Engineer: The target is UPF0102 protein ENQ61_04885 from Chloroflexota: MANTKSTKHTPNKHHTGQRGETAAAAYLQANGYTIVGMNWRCKVGEIDIIARAADGLYVFVEVRTRESIDTAFESVTPHKREKMIRAAYAYADIHPDADENWRIDVIAVVLTLDQPIIQHVQDALDW

The starting binder is a nanobody, numbered sequentially along its chain: QVQLVESGGGLVQAGGSLRLSCGASGTILRRYIVGWYRQASGKQRELVASIHNGRRTKYADSVKGRFTISRDNAKNTVYLQMNSLKPEDTAVYYCKASRYTVEGEEEYWGQGTQVTVSS

Folding the sequences together gives this model.
């Protein structure tokens, strides 16, 4: 299987994103969050992870998987921030228990051969 | 039909204060991003302040420390408290309410209220 050798050492963008989101979800669960959903999509945007903090706050998480923590955070452009905000409002519009009870977080993930490197920034958008 | 109505504008001397109100009919503002914009004669409309869910607010640099946006959900009203007014604050002030749903974006504007600050 020639493809198997190439894929093992150079993960493609799709696999990298899925592995990053899985790592971020595991991190959140280990830190007391409950995962409500993943890869939520609507006409105005998308949310990578929907979680609830221990106090019941909805936390909408953008996962950025890159080669470094700095590169991951730099990839959160003004346009991406706007899309994240739109998606958060759209989710809250149809989920009454999230109404006015949410925040947006960013999780940077660097995948390694062993444990992923994760940095979690809570309330990561300037409002 | 959704309507936004601004009130509280008027003539005030420099250093004075005014409180603008944005009331809504036909909808409930707590689900909206609500912003105050202003347009001086011959200039483009600019954001002055906005309030999002919870207590998150934004302010233009020119009004930070002088203006405060707030929301009273029970009265379905958003306020702009304007203190230490300057002649440069003279403008028509507009309320904007915007909302994102799973189907798209809704946006509404009021007709505006004049604020005139004399020296």

Analyst: All structures and outcomes here are computed predictions, untested by experiment.

Engineer: Suppose we change the binder's glycine 104 to phenylalanine. What happens to binding?

Analyst: Little change is predicted, so the starting design remains the incumbent. In CDR3, glycine grazes the target's Lys43 and Val44, and the ring only grazes Val44, apparently finding little to grip. Binder Glu103 gains a salt bridge to target Lys43, without clear benefit.

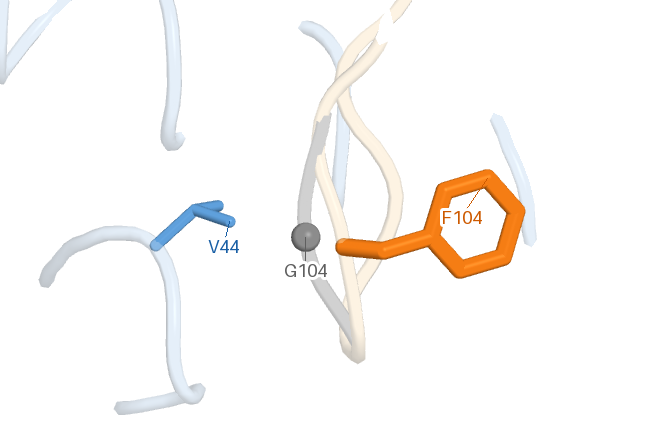
Glycine 104 to phenylalanine beside target Val44, with the old side chain gray, the new orange and target residues blue. These views use one predicted model apiece and draw its polar contacts as dashes; the discussion ignores those that don't recur across predictions.

Engineer: Does combining arginine 31 to histidine, valine 34 to threonine and arginine 55 to aspartate outperform the incumbent?

Analyst: Yes, it is predicted to, and it becomes the incumbent. In CDR1, position 31 trades a salt bridge and hydrogen bond to target Asp93 for faint contact with Tyr89 and Asp99. Positions 34 and 55 make no steady contact before or after, while binder framework Arg71 gains a salt bridge to target Glu100. No single substitution can be credited.

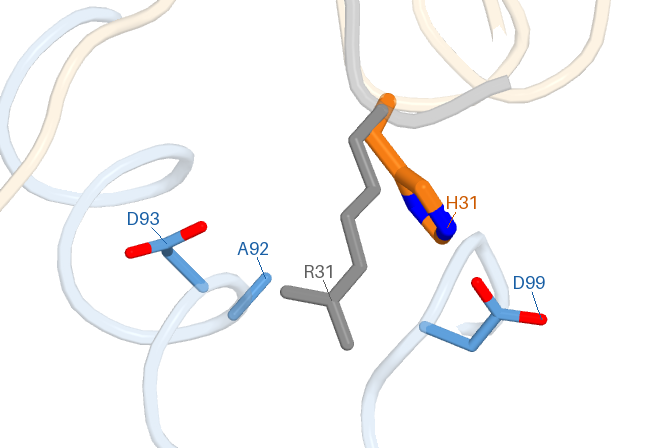
Arginine 31 to histidine, with target Ala92, Asp93 and Asp99.

Engineer: Does a variant with asparagine 53 to aspartate, glycine 54 to phenylalanine and tyrosine 100 to serine lose affinity?

Analyst: Yes, predicted affinity falls sharply, and no reliable binding arrangement emerges. In the incumbent, Asn53 hydrogen-bonds to the target's Tyr89 and Trp102, Gly54's backbone bonds to target Glu100, and Tyr100 lies against target Arg86 and Tyr89. Added charge and bulk in CDR2, or the missing CDR3 ring, could each be responsible.

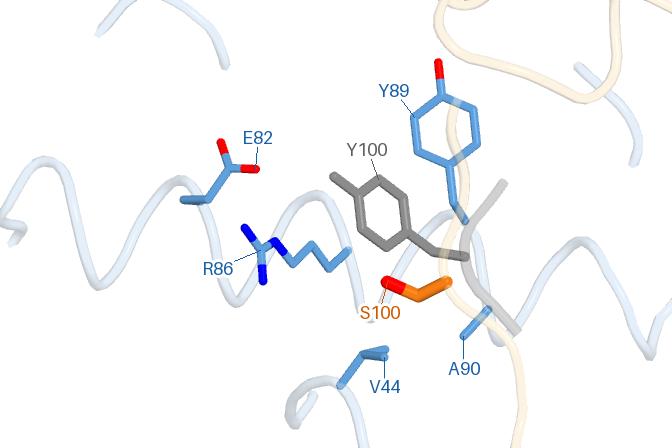
Tyrosine 100 to serine, overlaid on the earlier pose near target Arg86 and Tyr89.

Engineer: Will the target be bound less tightly after asparagine 53 to histidine alone?

Analyst: Yes, far less tightly in the prediction, with no dependable placement. Asparagine fits against target Trp102 and hydrogen-bonds to its backbone. A larger ring probably cannot reproduce that small amide's geometry.

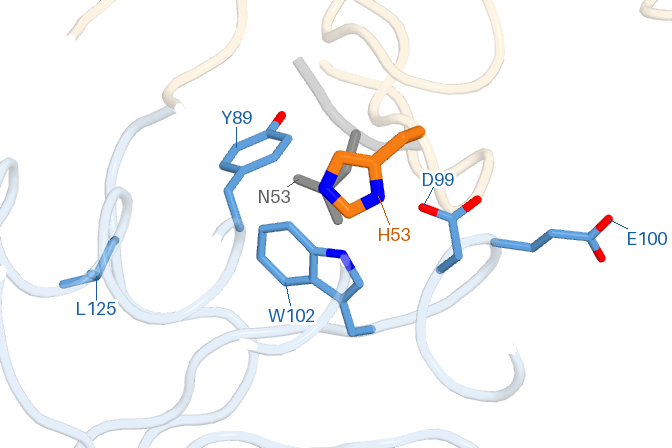
Asparagine 53 to histidine, with target Tyr89, Glu100 and Trp102.

Engineer: True or false: tyrosine 100 to histidine with valine 102 to lysine strengthens binding.

Analyst: False; predicted binding gets much weaker, and the complex is uncertain. Binder Val102 nestles against the target's Trp40, Cys42 and Ile94 and pairs backbones with Lys43. That greasy patch probably suits a charged lysine poorly, though replacing the tyrosine that covers target Arg86 and Tyr89 may also cost.

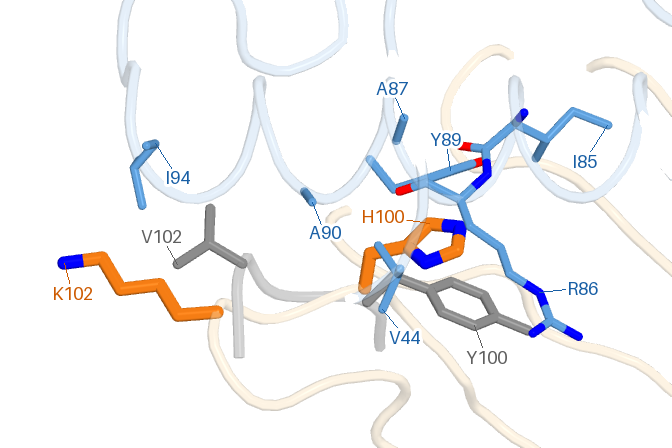
Valine 102 to lysine and tyrosine 100 to histidine, overlaid on the earlier pose near target Arg86, Tyr89 and Ile94.

Engineer: Suppose we change isoleucine 33 to valine. What happens?

Analyst: Binding is expected to weaken greatly, and the binder finds no convincing position. Ile33 in CDR1 rests on target Tyr89. Valine is just one carbon smaller, which suggests that the exact reach to this ring matters.

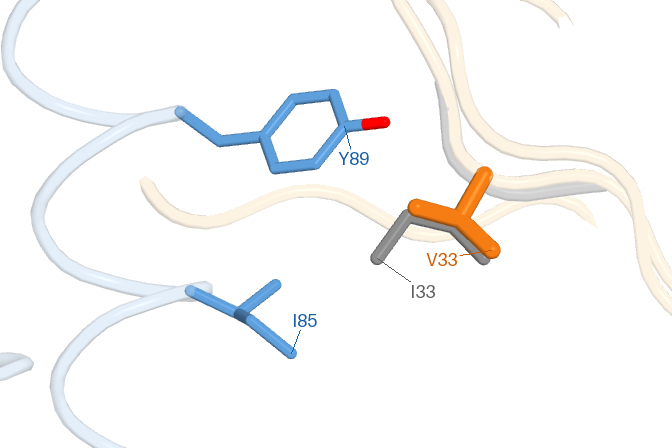
Isoleucine 33 to valine, overlaid on the earlier pose beside target Ile85 and Tyr89.

Engineer: Is it correct that histidine 31 to arginine with histidine 52 to phenylalanine outperforms the incumbent?

Analyst: Correct, by prediction, and both are carried forward. The restored Arg31 forms a salt bridge with target Asp99, which histidine only brushed. In CDR2, His52 hardly reached target Tyr89, whereas Phe52 presses against Ile85, Tyr89 and Leu125, a hydrophobic cluster that plausibly prefers the less polar ring. Binder Tyr100 also exchanges target Tyr89 for Val44 and gains a backbone hydrogen bond with Ala90. Either substitution could drive the gain.

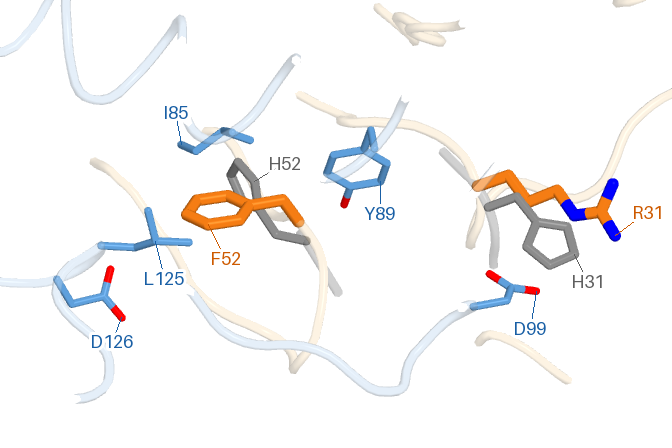
Histidine 52 to phenylalanine and histidine 31 to arginine, with target Ile85, Tyr89, Asp99 and Leu125.

Engineer: Is affinity lost with isoleucine 33 to phenylalanine, phenylalanine 52 to arginine and glycine 104 to isoleucine?

Analyst: Yes, a large loss is predicted, with no trustworthy arrangement. Binder positions 33 and 52 both lean on target Tyr89, so extra bulk at one and charge at the other may spoil that shared packing. The effect of enlarging the lightly contacting Gly104 cannot be separated out.

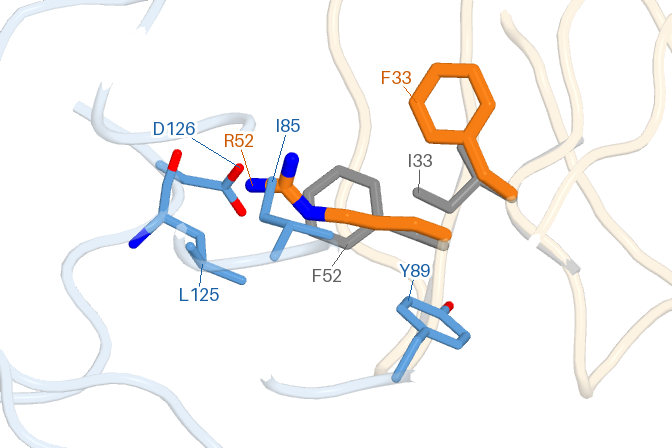
Phenylalanine 52 to arginine and isoleucine 33 to phenylalanine, overlaid on the earlier pose near target Ile85, Tyr89 and Leu125.

Engineer: Will binding be looser after arginine 99 to lysine, valine 102 to glutamate and glycine 104 to valine?

Analyst: Yes, much looser, as modelled. Lys99 keeps the salt bridge to target Asp93, Glu102 keeps valine's contacts, and Val104 skims target Val44. Binder Tyr100 regains target Tyr89 but loses its bond to Ala90, and binder Thr101 leaves target Asp93. Placing a carboxylate against the hydrophobic patch is a likely cost, though it is not tested alone.

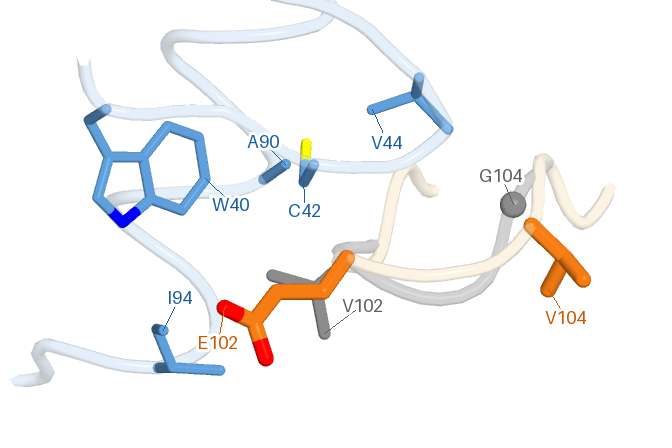
Valine 102 to glutamate and glycine 104 to valine, with target Trp40, Cys42, Val44 and Ile94.

Engineer: True or false: arginine 56 to asparagine with glutamate 105 to isoleucine strengthens binding.

Analyst: False; predicted binding gets weaker. Arg56 in CDR2 forms a salt bridge with target Asp123 and lies along Leu125, while the short, neutral asparagine only grazes Leu125. Binder position 105 makes marginal contact either way, so the lost bridge seems the likelier cause.

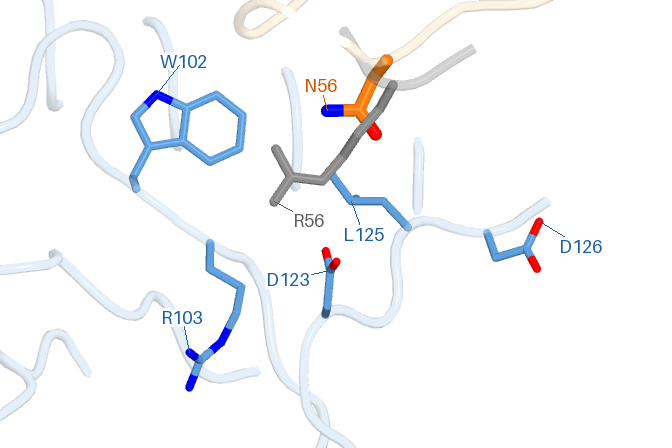
Arginine 56 to asparagine, with target Asp123, Leu125 and Asp126.

Engineer: Suppose we introduce isoleucine 33 to phenylalanine and tyrosine 100 to asparagine. What follows?

Analyst: Binding is predicted to weaken sharply. Despite its size, Phe33 scarcely meets target Tyr89. Asn100 retains contact with the target's Arg86 and Ala90, but loses Val44 and the hydrogen bond to Arg86. New salt bridges, from binder Arg30 to target Glu100 and binder Glu105 to target Arg86, apparently cannot replace that packing.

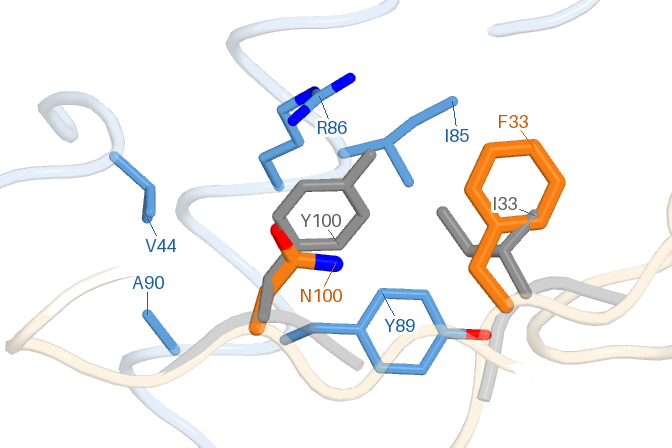
Tyrosine 100 to asparagine and isoleucine 33 to phenylalanine, with target Val44, Arg86 and Tyr89.

Engineer: Does arginine 56 to lysine with glycine 104 to valine outperform the incumbent?

Analyst: No, it is predicted to underperform. Lys56 keeps the bridge to target Asp123 but loses Leu125. Val104 just brushes target Val44, and binder Glu105 gains a bridge to target Arg86. Arginine's broad, flat end may supply more than charge, although the valine could share the blame.

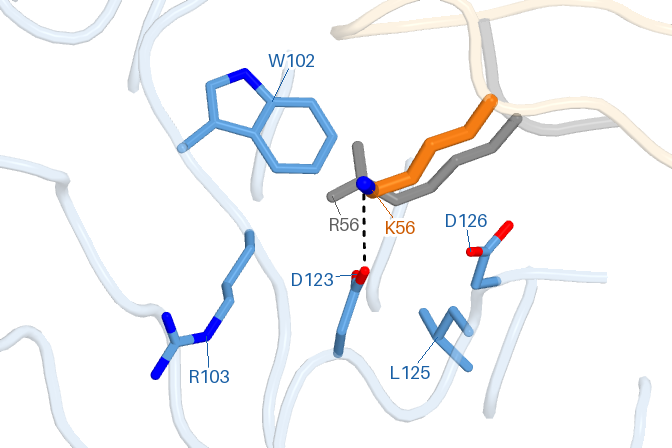
Arginine 56 to lysine, with target Asp123, Leu125 and Asp126.

Engineer: Does the threonine 101 to asparagine variant lose affinity?

Analyst: Yes, computed affinity drops. Both residues sit against target Asp93, but neighboring binder Tyr100 loses its backbone bond to target Ala90. Branched threonine may help hold CDR3 in shape.

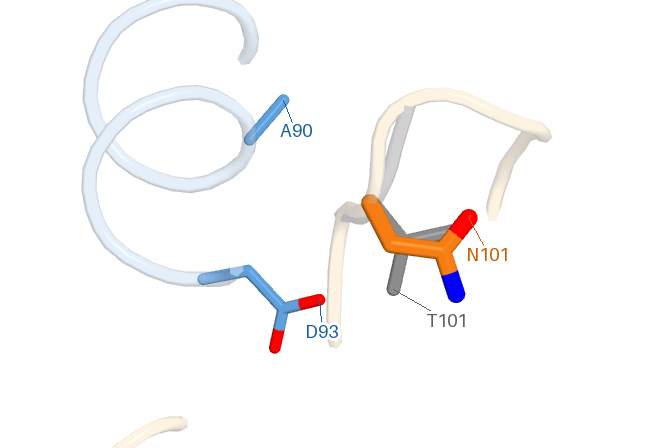
Threonine 101 to asparagine, with target Ala90 and Asp93.

Engineer: Will the target be bound less tightly after tyrosine 32 to phenylalanine?

Analyst: No, about equally tightly by prediction, so the incumbent stays. Either CDR1 ring makes only glancing contact with target Tyr89, and the hydroxyl seems dispensable.

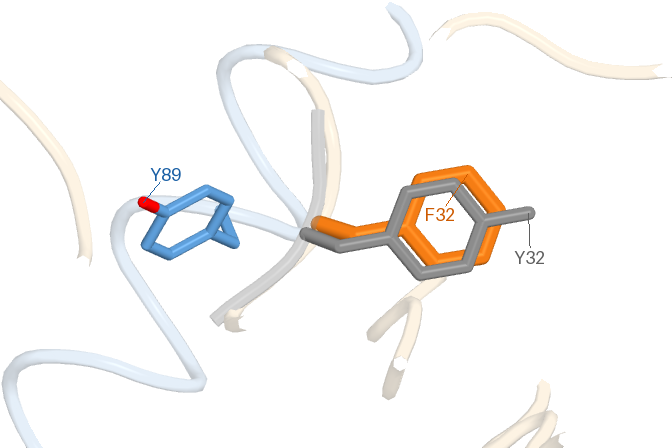
Tyrosine 32 to phenylalanine beside target Tyr89.

Engineer: True or false: tyrosine 32 to leucine strengthens binding.

Analyst: True, predicted binding improves, and this step gives a new incumbent. Leucine also only grazes target Tyr89, so its own contacts do not explain the gain. Binder Asn53 gains a hydrogen bond to target Glu100's backbone and binder Arg56 a bridge to target Asp126, while binder Thr101 stops resting on target Asp93. The smaller side chain may let the loops settle differently.

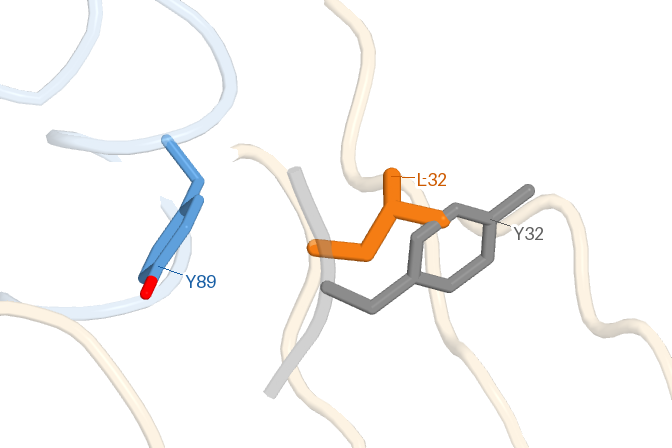
Tyrosine 32 to leucine beside target Tyr89.

Engineer: Suppose we combine phenylalanine 52 to tryptophan, tyrosine 100 to asparagine and glycine 104 to threonine. What happens?

Analyst: Modelled binding weakens greatly. Trp52 keeps the target's Ile85 and Tyr89, and Thr104 skims target Val44. Asn100 keeps target Arg86 and bonds to Ala90's backbone but loses Val44. Despite some added packing elsewhere, binder Arg56, Arg71 and Glu103 lose bridges to target Asp126, Glu100 and Lys43, respectively. These scattered losses may explain the drop without singling out a substitution.

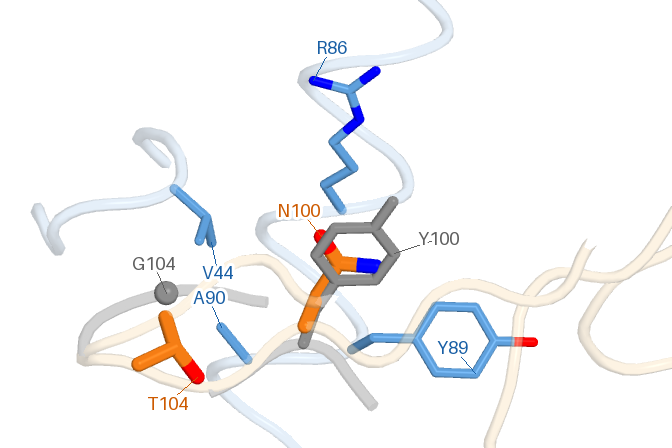
Tyrosine 100 to asparagine and glycine 104 to threonine, with target Val44, Arg86 and Ala90.

Engineer: Is it correct that isoleucine 33 to arginine, asparagine 53 to arginine and tyrosine 100 to threonine together outperform the incumbent?

Analyst: Incorrect; predicted binding is far worse, and the binder shifts. Arg33 leaves target Tyr89, as does binder Phe52, and Thr100 gives up target Val44 and Arg86. Arg53 reaches the target's Trp102, Arg103 and Asp123, forming a salt bridge with the last, while binder Arg71 loses its bridge. The new contacts seem a poor exchange for the hydrophobic ones.

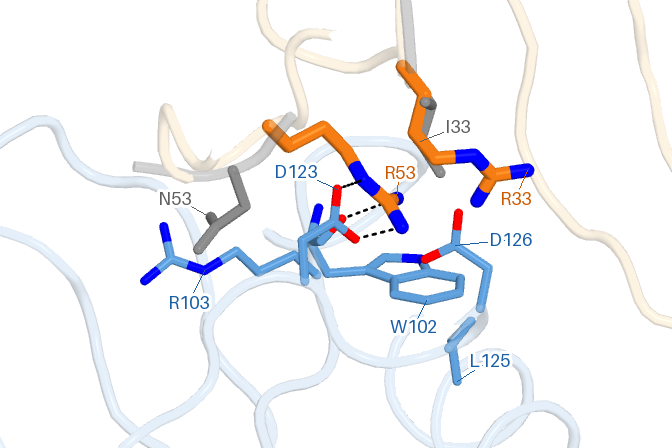
Asparagine 53 to arginine and isoleucine 33 to arginine, with the old binder overlaid on the new pose near target Trp102, Arg103 and Asp123.

Engineer: Which design is best overall?

Analyst: The incumbent from step 15: QVQLVESGGGLVQAGGSLRLSCGASGTILRRLITGWYRQASGKQRELVASIFNGDRTKYADSVKGRFTISRDNAKNTVYLQMNSLKPEDTAVYYCKASRYTVEGEEEYWGQGTQVTVSS

It carries tyrosine 32 to leucine, valine 34 to threonine, histidine 52 to phenylalanine and arginine 55 to aspartate, with Arg31 restored. It is predicted to bind far better than the start, through a confidently modelled interface.

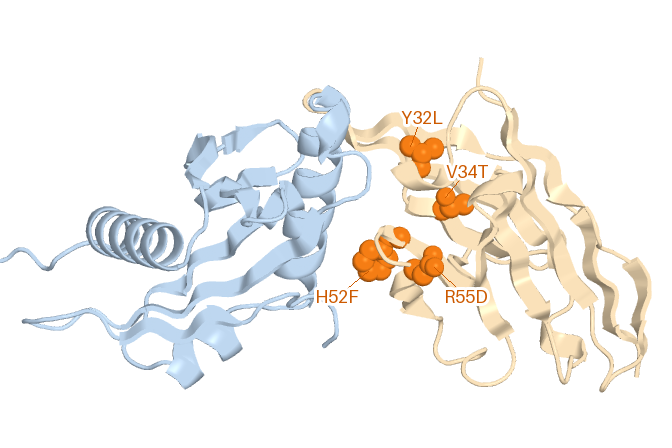
The final complex, with the target pale blue, the binder pale orange and side chains that differ from the start as orange spheres.

Engineer: What does this target want from a binder?

Analyst: The predictions favor closely fitted hydrophobic contacts in two places. Around target Tyr89, they favor binder Ile33 and Phe52, with a compact, hydrogen-bonding Asn53 beside target Trp102. In CDR3, they favor a small nonpolar Val102 against the target's Trp40, Cys42 and Ile94, an aromatic Tyr100 against target Val44 and Arg86, and threonine between them.

Around these, they favor complementary charges. Binder arginines 30, 31 and 71 meet the target's Asp99 and Glu100 pair, Arg56 meets target Asp123 and Asp126, Arg99 meets target Asp93, and Glu103 meets target Lys43.

They disfavor resizing binder position 33, enlarging 53, shrinking 100, replacing Arg56, or putting charge at 33, 52 or 102, and bulk at 104 shows no benefit. Of those warnings, only valine at 33, histidine at 53 and phenylalanine at 104 are tested alone; the rest are inferred from combined substitutions.